# Nanobody mutations against a Bacteroidales BDI-0842-like domain-containing protein

Target sequence: MKKILLIILAISLFGCGGNKPSQEQKDKADRYVQSLVDADIGIYKGELTDANFLILAVDAYSGANFDAYARTYLEEAQGKGLEIKGVYIVDIKNCQFGDGWVSGDRIGKAFK

Starting nanobody (residues numbered sequentially): QVQLQESGGGTVQPGGSLKLSCSAAPESNGGINAFGWFRQAPGQEREFVAGINWLSGKTYYADSVKGRFTISRDNAMNAVYLQMNSVKAEDTAVYYCAATLFLRGYFSPESFDYWGQGTQVTVSS

Predicted starting complex, target first:
């Protein structure tokens, strides 16, 4: 009960334009990310950030067009009902994931 | 639009080797999740030969070619190869390169959106 109240209060205090993802959107993003991880296609982790970006971690290699990968996943995610501003790609070797945030250089991007 | 170009087909003796190449134009390397090699012999349906998930590099083979054929990639060239060793008469077919942006699960012709025009491989004595 106290943790739920604190979460609700923090969301209210951060109400800058109402852009934070709902719990429904967070759950949908987690299912989508898990589907990518389960597909064994080279995406190892992901997070829907508080700023409504989907961040996906890959094992980065030279020569790849990560903006194109970000575009592909943006289109698929939006088709599955994710309300996101864009997708960023990060290198799994040089990032950290937390609740609603991801650190590390963005090596690929695509925006709505 | 992904445009695929196969090369390397030809005639080879049983037990011999041949290497097929498939390249995508540089503008069409956008988010390809998988490449596959398929083949079609006269009077037969197109069948899976070998596939690769692009980001992970994980490879898949039909049982009929396991241990004889190897799929590989060149990330910088946006290209895939099929090394065909110990070839048999049954390997005679037109070989097609295929690509998809959205592969989930099984390597089947229905899962692939883009196809090359094919290259003939003939195994003859």
């Amino acid at each position: 009960m106290k943790k739920i109240l604190l979460i609700i209060l923090a969301i209210s205090l951060f109400g800058c334009g109402g852009n934070k993802p709902s719990q429904e959107q967070k759950d949908k993003a987690d299912r989508y990310v898990q589907s990518l991880v389960d597909a064994d296609i080279g995406i190892y982790k992901g997070e829907l950030t508080d700023a409504n970006f989907l961040i996906l971690a890959v094992d980065a290699y030279s020569g790849a067009n990560f903006d194109a990968y970000a575009r592909t996943y943006l289109e698929e995610a939006q088709g599955k009902g994710l309300e996101i501003k864009g997708v960023y790609i990060v290198d799994i070797k040089n990032c950290q994931f937390g609740d609603g945030w991801v650190s590390g250089d963005r090596i690929g991007k695509a925006f709505k | 639009q992904v445009q695929l170009q196969e090369s390397g087909g030809g005639t080879v003796q049983p037990g011999g080797s041949l290497k097929l190449s498939c390249s995508a134009a540089p503008e069409s390397n956008g988010g390809i999740n998988a490449f596959g090699w398929f083949r079609q012999a006269p009077g037969q349906e197109r069948e899976f030969v070998a596939g690769i998930n692009w980001l992970s590099g994980k490879t898949y083979y039909a049982d009929s070619v396991k241990g004889r054929f190897t799929i590989s990639r060149d990330n910088a060239m946006n290209a895939v190869y099929l090394q065909m060793n110990s070839v048999k008469a049954e390997d005679t077919a037109v070989y097609y390169c295929a690509a998809t942006l959205f592969l989930r699960g099984y390597f089947s012709p229905e899962s692939f959106d883009y196809w090359g025009q094919g290259t003939q491989v003939t195994v003859s004595s």

All structures and binding effects are predictions from modelled interfaces, not measurements.

## 1. Positions 53 and 103

The first candidate changes the nanobody from N to I at position 53 (CDR2) and L to F at position 103 (CDR3). N53 rests against target I41, which L103 only grazes. The predicted effect is favorable for binding, and this becomes the working design.

Both new side chains pack against target I41. Surrounding an aliphatic residue with nonpolar partners probably helps, although neither mutation can be credited alone.

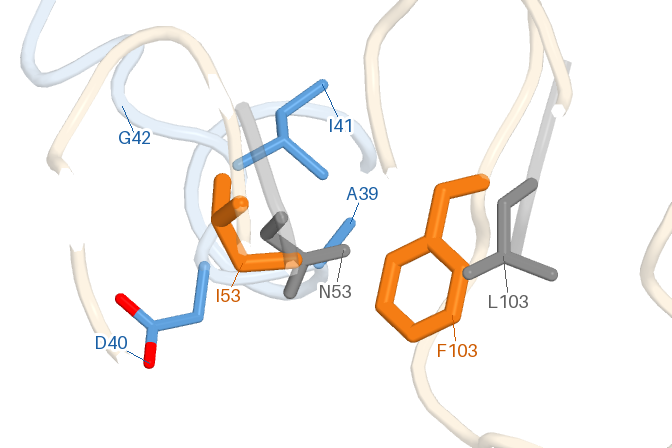
N to I at position 53 and L to F at position 103 beside target I41, with old side chains gray, new ones orange and target residues blue. Each close-up shows one of several predicted models, with close polar atoms joined by dashes; the discussion ignores those that don't recur across predictions.

## 2. Positions 31 and 102

The mutations are G to T at position 31 (CDR1) and F to N at position 102 (CDR3). G31 skims target A68, Y69 and T72, while F102 lies against target T72 and E76. The variant is predicted to lose affinity and is dropped.

T31 makes only faint contact, N102 just reaches target E76, and nanobody N33 loses its hydrogen bond to target Y73. Lost aromatic packing or a shifted CDR1 could be responsible.

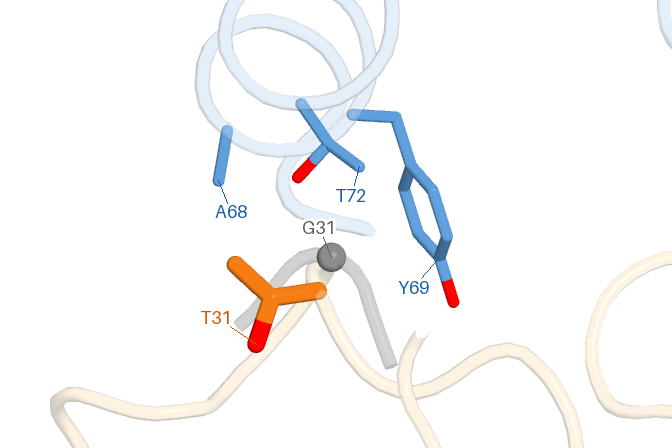
G to T at position 31, with target A68, Y69 and T72.

## 3. Position 33

This candidate changes N to P at position 33 (CDR1), where asparagine hydrogen-bonds to target Y73. The computed result is a gain for binding, and P33 joins the working design.

Proline only brushes target Y69 and Y73. Nanobody F102 loses its packing against target T72, but the G31 backbone gains a hydrogen bond to that residue. Proline restricts backbone rotation and may hold CDR1 in a suitable shape.

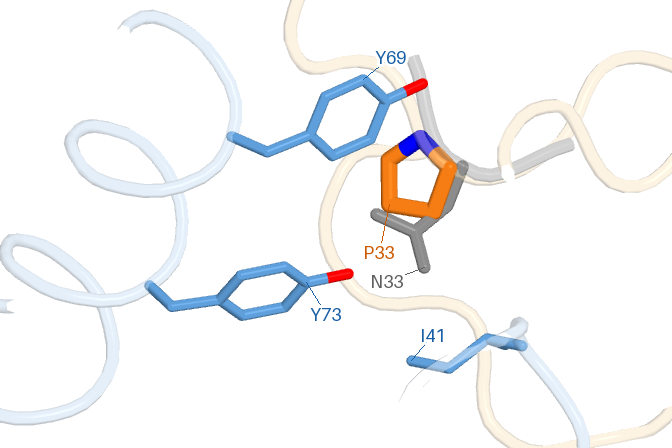
N to P at position 33, with target I41, Y69 and Y73.

## 4. Positions 31 and 56

The mutations are G to I at position 31 and S to M at position 56 (CDR2). The G31 backbone bonds to target T72, and S56 lightly touches target G42 and Y44. The predicted effect is strongly unfavorable, and both are discarded.

The modelled complex has no reliable arrangement, so new contacts cannot be assigned and the cause remains open.

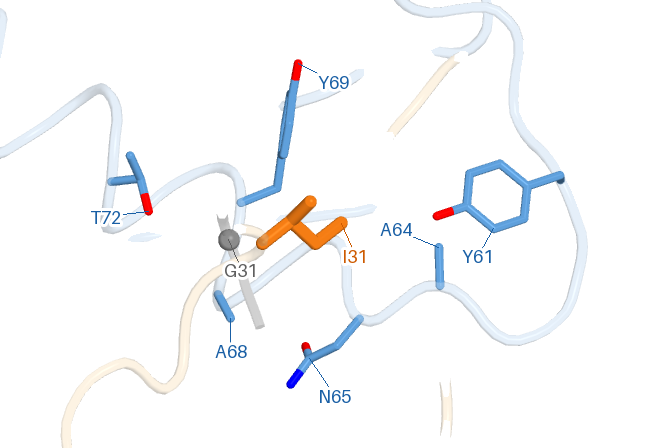
G to I at position 31, with target A68, Y69 and T72.

## 5. Positions 54 and 102

Here the nanobody changes from W to M at position 54 (CDR2) and F to Y at position 102. W54 lies against target Y69, and F102 against target E76. The variant is expected to gain substantial affinity and becomes the working design.

M54 only grazes target S62 and Y69, Y102 packs against target T72 as well as E76, and framework residue N75 meets target A64. A slimmer residue at 54 may let the nanobody settle better, or tyrosine may better suit its polar neighbors.

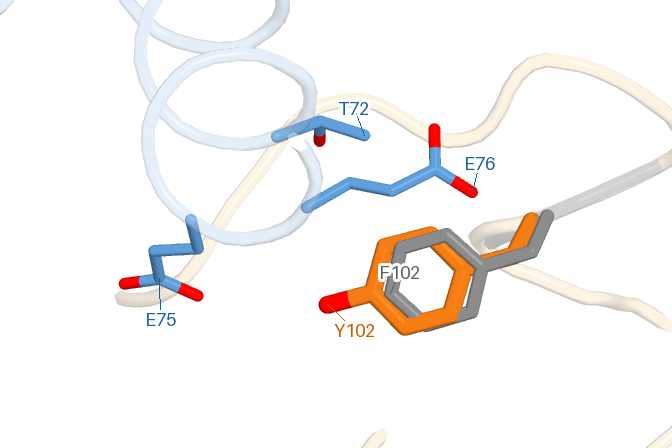
F to Y at position 102, with target T72, E75 and E76.

## 6. Position 32

The mutation is I to L at position 32 (CDR1), whose backbone hydrogen-bonds to target Y69. In the model it makes little difference to binding, and I32 stays.

L32 forms the same bond. A main-chain contact can plausibly survive an exchange between such similar side chains.

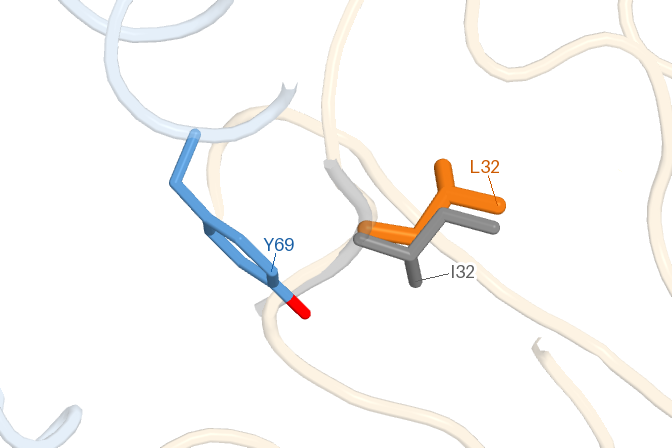
I to L at position 32, with target Y69.

## 7. Positions 30 and 102

This candidate changes G to Q at position 30 (CDR1) and Y to T at position 102. G30 skims target A68, R71 and T72, while Y102 rests against target T72 and E76. The predicted effect is favorable, and both mutations are carried forward.

Q30 packs against target R71 and T72, and nanobody R104 gains contact with target A39. T102 keeps only a light touch on target E76, so a ring there appears dispensable in this setting. Glutamine's long, polar side chain may compensate along the same helix.

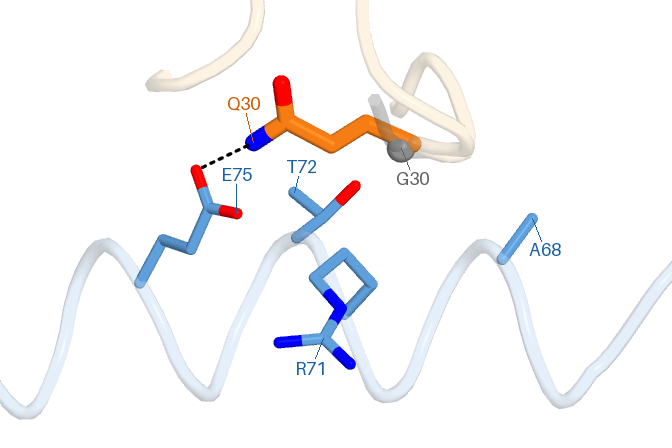
G to Q at position 30, with target A68, R71, T72 and E75.

## 8. Positions 30 and 56

The mutations are Q to G at position 30 and S to G at position 56. Q30 lies along target R71 and T72, and S56 grazes target G42 and Y44. The variant is predicted to lose much affinity and is set aside.

G30 makes only faint contact and G56 none that persists. Nanobody L55 leaves target G42, although L101 gains packing against target T72. Lost contacts and the added flexibility of glycine may both contribute.

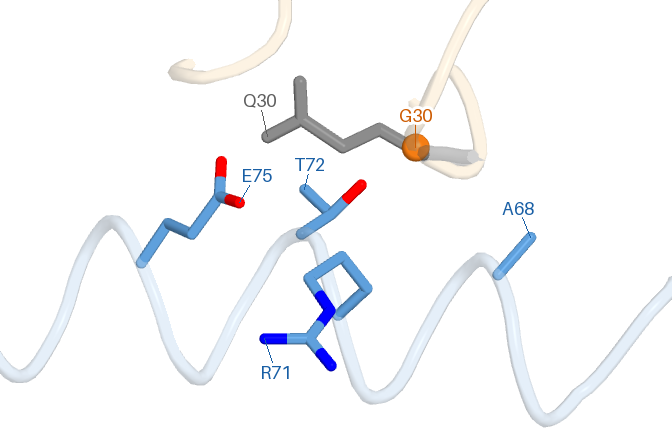
Q to G at position 30, with target A68, R71, T72 and E75.

## 9. Position 28

This candidate changes S to Y at position 28 (CDR1), where serine has no stable target contact. The computed result is neither a gain nor a loss for binding, and S28 is retained.

Y28 reaches target R71, while nanobody R104 loses its packing against target A39. The two changes may offset each other.

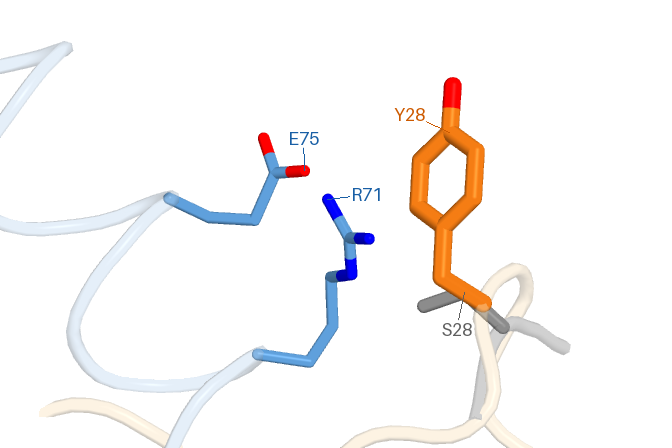
S to Y at position 28, with target R71 and E75.

## 10. Positions 31 and 32

The mutations are G to V at position 31 and I to L at position 32. The G31 backbone bonds to the target's A68 backbone and to T72, and the I32 backbone to target Y69. The predicted effect is unfavorable, and neither is kept.

V31 preserves its bonds and packs against target A68 and Y69, but L32 loses contact. In CDR2, the M54 and L55 backbones now bond to target Y69, and L55 leaves target F66. Since L32 was neutral in an earlier design, valine is the likelier cause, perhaps by displacing neighboring residues.

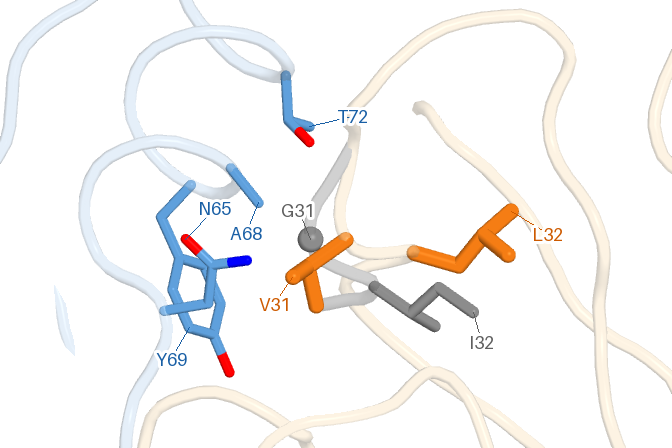
G to V at position 31 and I to L at position 32, with target A68, Y69 and T72.

## 11. Positions 106 and 113

This candidate changes Y to R at position 106 and D to S at position 113, both CDR3 sites without lasting target contact. The variant is expected to keep the affinity of the working design and is not adopted.

Neither new residue engages the target, which probably explains why the added positive charge matters so little.

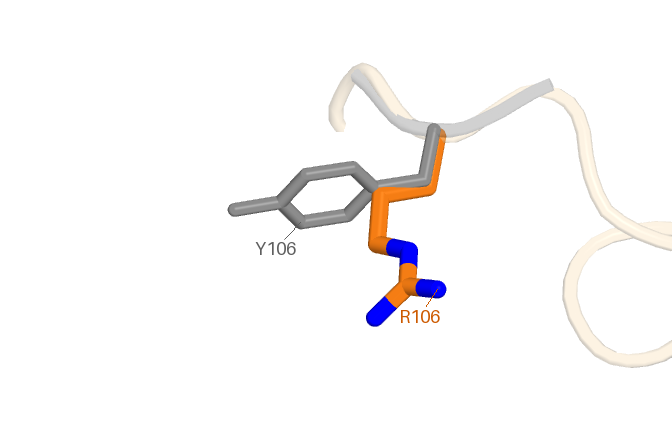
Y to R at position 106, with no target residue near enough to draw.

## 12. Positions 31 and 32

The mutations are G to W at position 31 and I to M at position 32. The original backbones bond to target A68 and T72 (G31) and target Y69 (I32). In the model, binding is essentially unchanged, and the working design stands.

W31 keeps its backbone bonds and spreads over target A64, N65, A68 and Y69. M32 only brushes target Y69, which M54 now packs against, and L55 leaves target F66. A large residue can thus fit at 31, but its added surface may merely repay losses nearby.

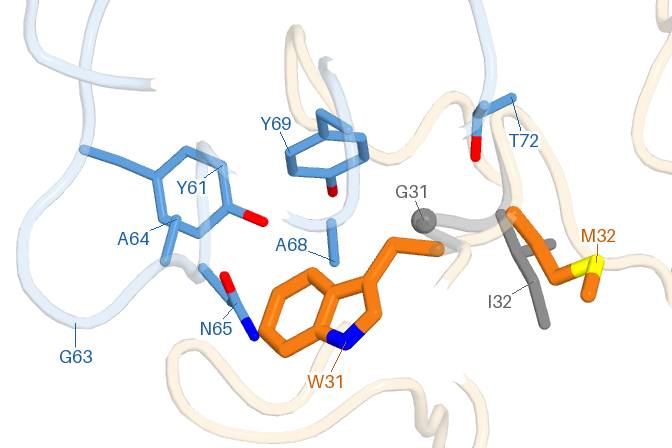
G to W at position 31 and I to M at position 32, with target A64, N65, A68 and Y69.

## 13. Positions 101 and 103

Within CDR3, this candidate changes L to T at position 101 and F to P at position 103. L101 grazes target T72, and F103 rests against target I41. The predicted effect is unfavorable, and both are dropped.

The new residues keep the same partners. However, nanobody Q30 moves from target R71 and T72 to E75, and R104 leaves target A39. Proline may reshape CDR3 and shift the wider interface, though T101 could contribute.

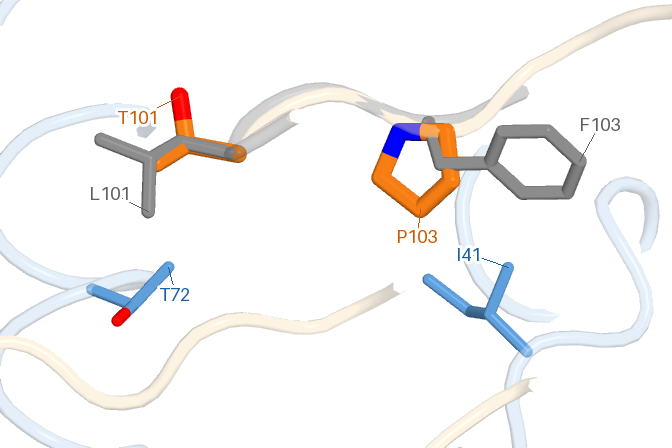
L to T at position 101 and F to P at position 103, with target I41 and T72.

## 14. Position 60

The mutation is Y to L at position 60 (CDR2), where tyrosine lightly touches target D40. The variant is predicted to retain its affinity, and Y60 stays.

L60 has no persistent target contact, suggesting that the original touch contributes little.

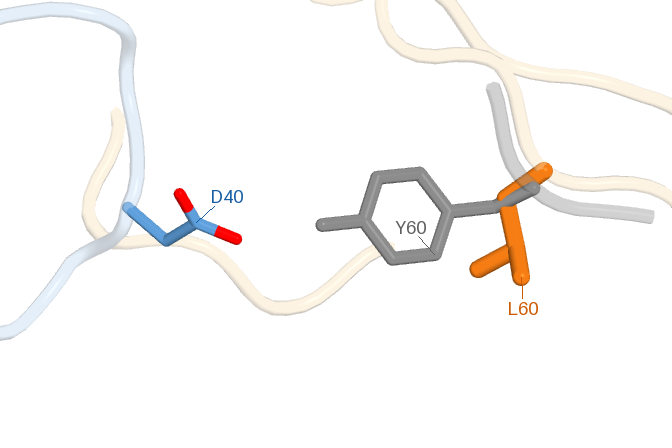
Y to L at position 60, with target D40.

## 15. Positions 55 and 103

This candidate changes L to V at position 55 (CDR2) and F to S at position 103. L55 nestles among target G42, F66 and Y69, while F103 covers target I41. The computed result is a large loss for binding, and the pair is discarded.

V55 contacts target G42, V58 and Y69 but misses F66. S103 gives up target I41 for hydrogen bonds to E76, and nanobody I32 loses its bond to target Y69. The new polar contacts apparently cannot replace the hydrophobic packing.

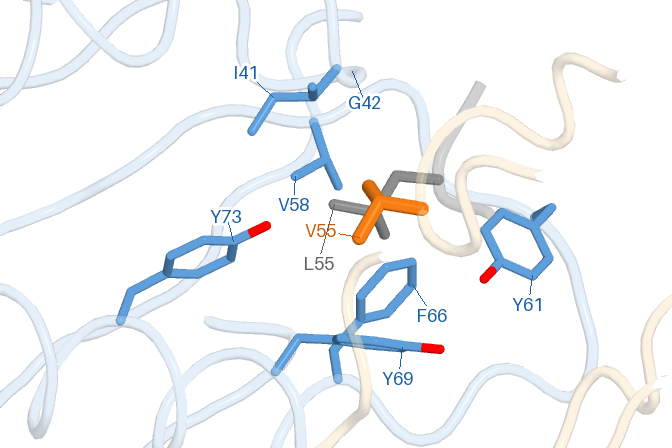
L to V at position 55, with target G42, V58, F66 and Y69.

## 16. Positions 101 and 104

The mutations are L to I at position 101 and R to S at position 104 (CDR3). L101 skims target T72, while R104 lies against target A39 and forms a salt bridge with target E76. The predicted effect is unfavorable, and neither is retained.

I101 behaves much like leucine, but S104 only grazes target A39. Losing the salt bridge is the likely cost, despite a new hydrogen bond from nanobody Y60 to target D40.

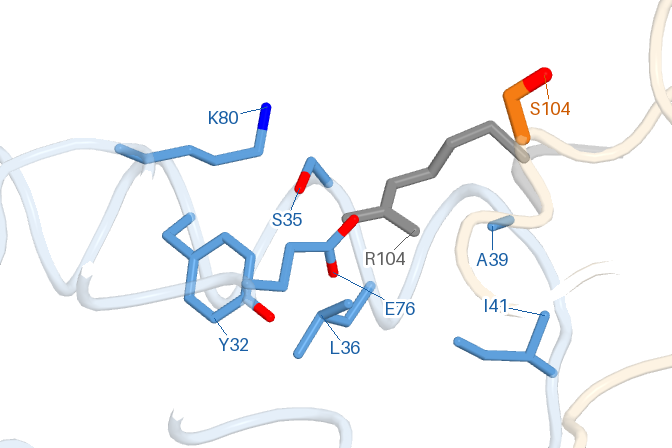
R to S at position 104, with target A39 and E76.

## 17. Positions 56 and 104

This candidate changes S to G at position 56 and R to N at position 104. S56 brushes target G42 and Y44, and R104 engages target A39 and E76. The variant is expected to lose affinity and is set aside.

G56 faintly touches target Y61, and N104 hardly reaches target A39. Like serine, asparagine lacks arginine's length and charge, which again points to the salt bridge, although G56 may share the cost.

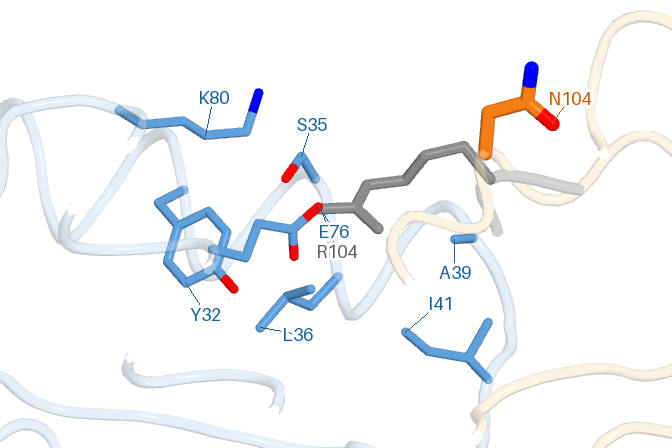
R to N at position 104, with target A39 and E76.

## 18. Position 31

The mutation is G to F at position 31, whose backbone bonds to target A68 and T72. In the model it is a large loss for binding, and G31 stays.

F31 keeps those bonds and packs against target A68 and Y69. Nearby, Q30 loses its packing against target T72, I32 its bond to target Y69, and L55 its contact with target F66. The ring seems to disturb its neighbors, but size alone cannot explain this, since W31 was tolerated alongside M32.

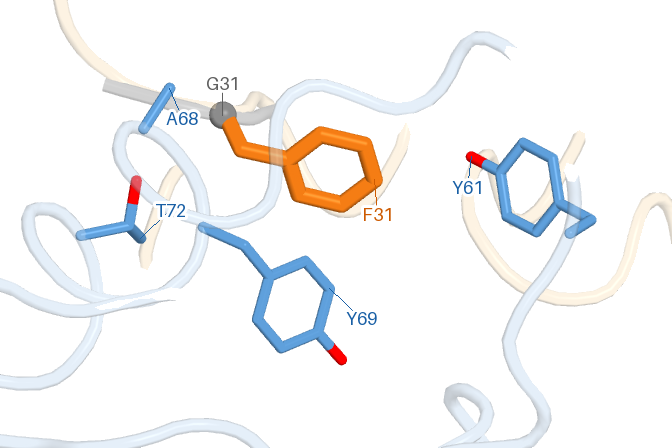
G to F at position 31, with target A68, Y69 and T72.

## Final design

Candidate 7 is the best overall, with a confidently modelled interface and much stronger predicted binding than the starting nanobody. Its new residues are Q30, P33, I53, M54, T102 and F103.

Final sequence: QVQLQESGGGTVQPGGSLKLSCSAAPESNQGIPAFGWFRQAPGQEREFVAGIIMLSGKTYYADSVKGRFTISRDNAMNAVYLQMNSVKAEDTAVYYCAATLTFRGYFSPESFDYWGQGTQVTVSS

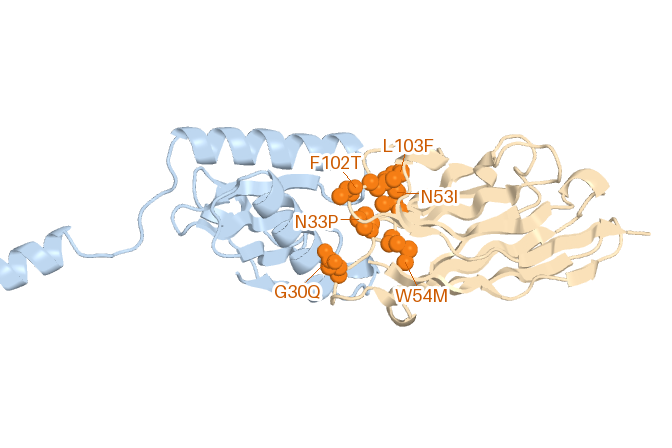
The final complex, with the target pale blue, the nanobody pale orange and mutated side chains as orange spheres.

## What the target wants from a binder

The predictions favor nonpolar side chains around the target's I41 loop: nanobody I53 and F103 against I41, and L55 between target G42, F66 and Y69. Salt bridges flank this patch, from nanobody R104 to target E76 and from K58 to target D40, although K58 was never varied.

Along the target helix spanning A68 to T72, the models favor a long polar residue such as glutamine at nanobody position 30, glycine at 31 and proline at 33, with the backbones of 31 and 32 supplying hydrogen bonds. Positions 54 and 102 need not be aromatic, and the changes tried at 28, 60, 106 and 113 have little predicted effect.

The predictions argue against short, uncharged residues at 104, serine or proline at 103, shortening L55 and replacing S56, though all were tested in paired mutations. They also discourage adding a side chain at 31, where extra contact never improves computed binding and tends to cost contacts elsewhere.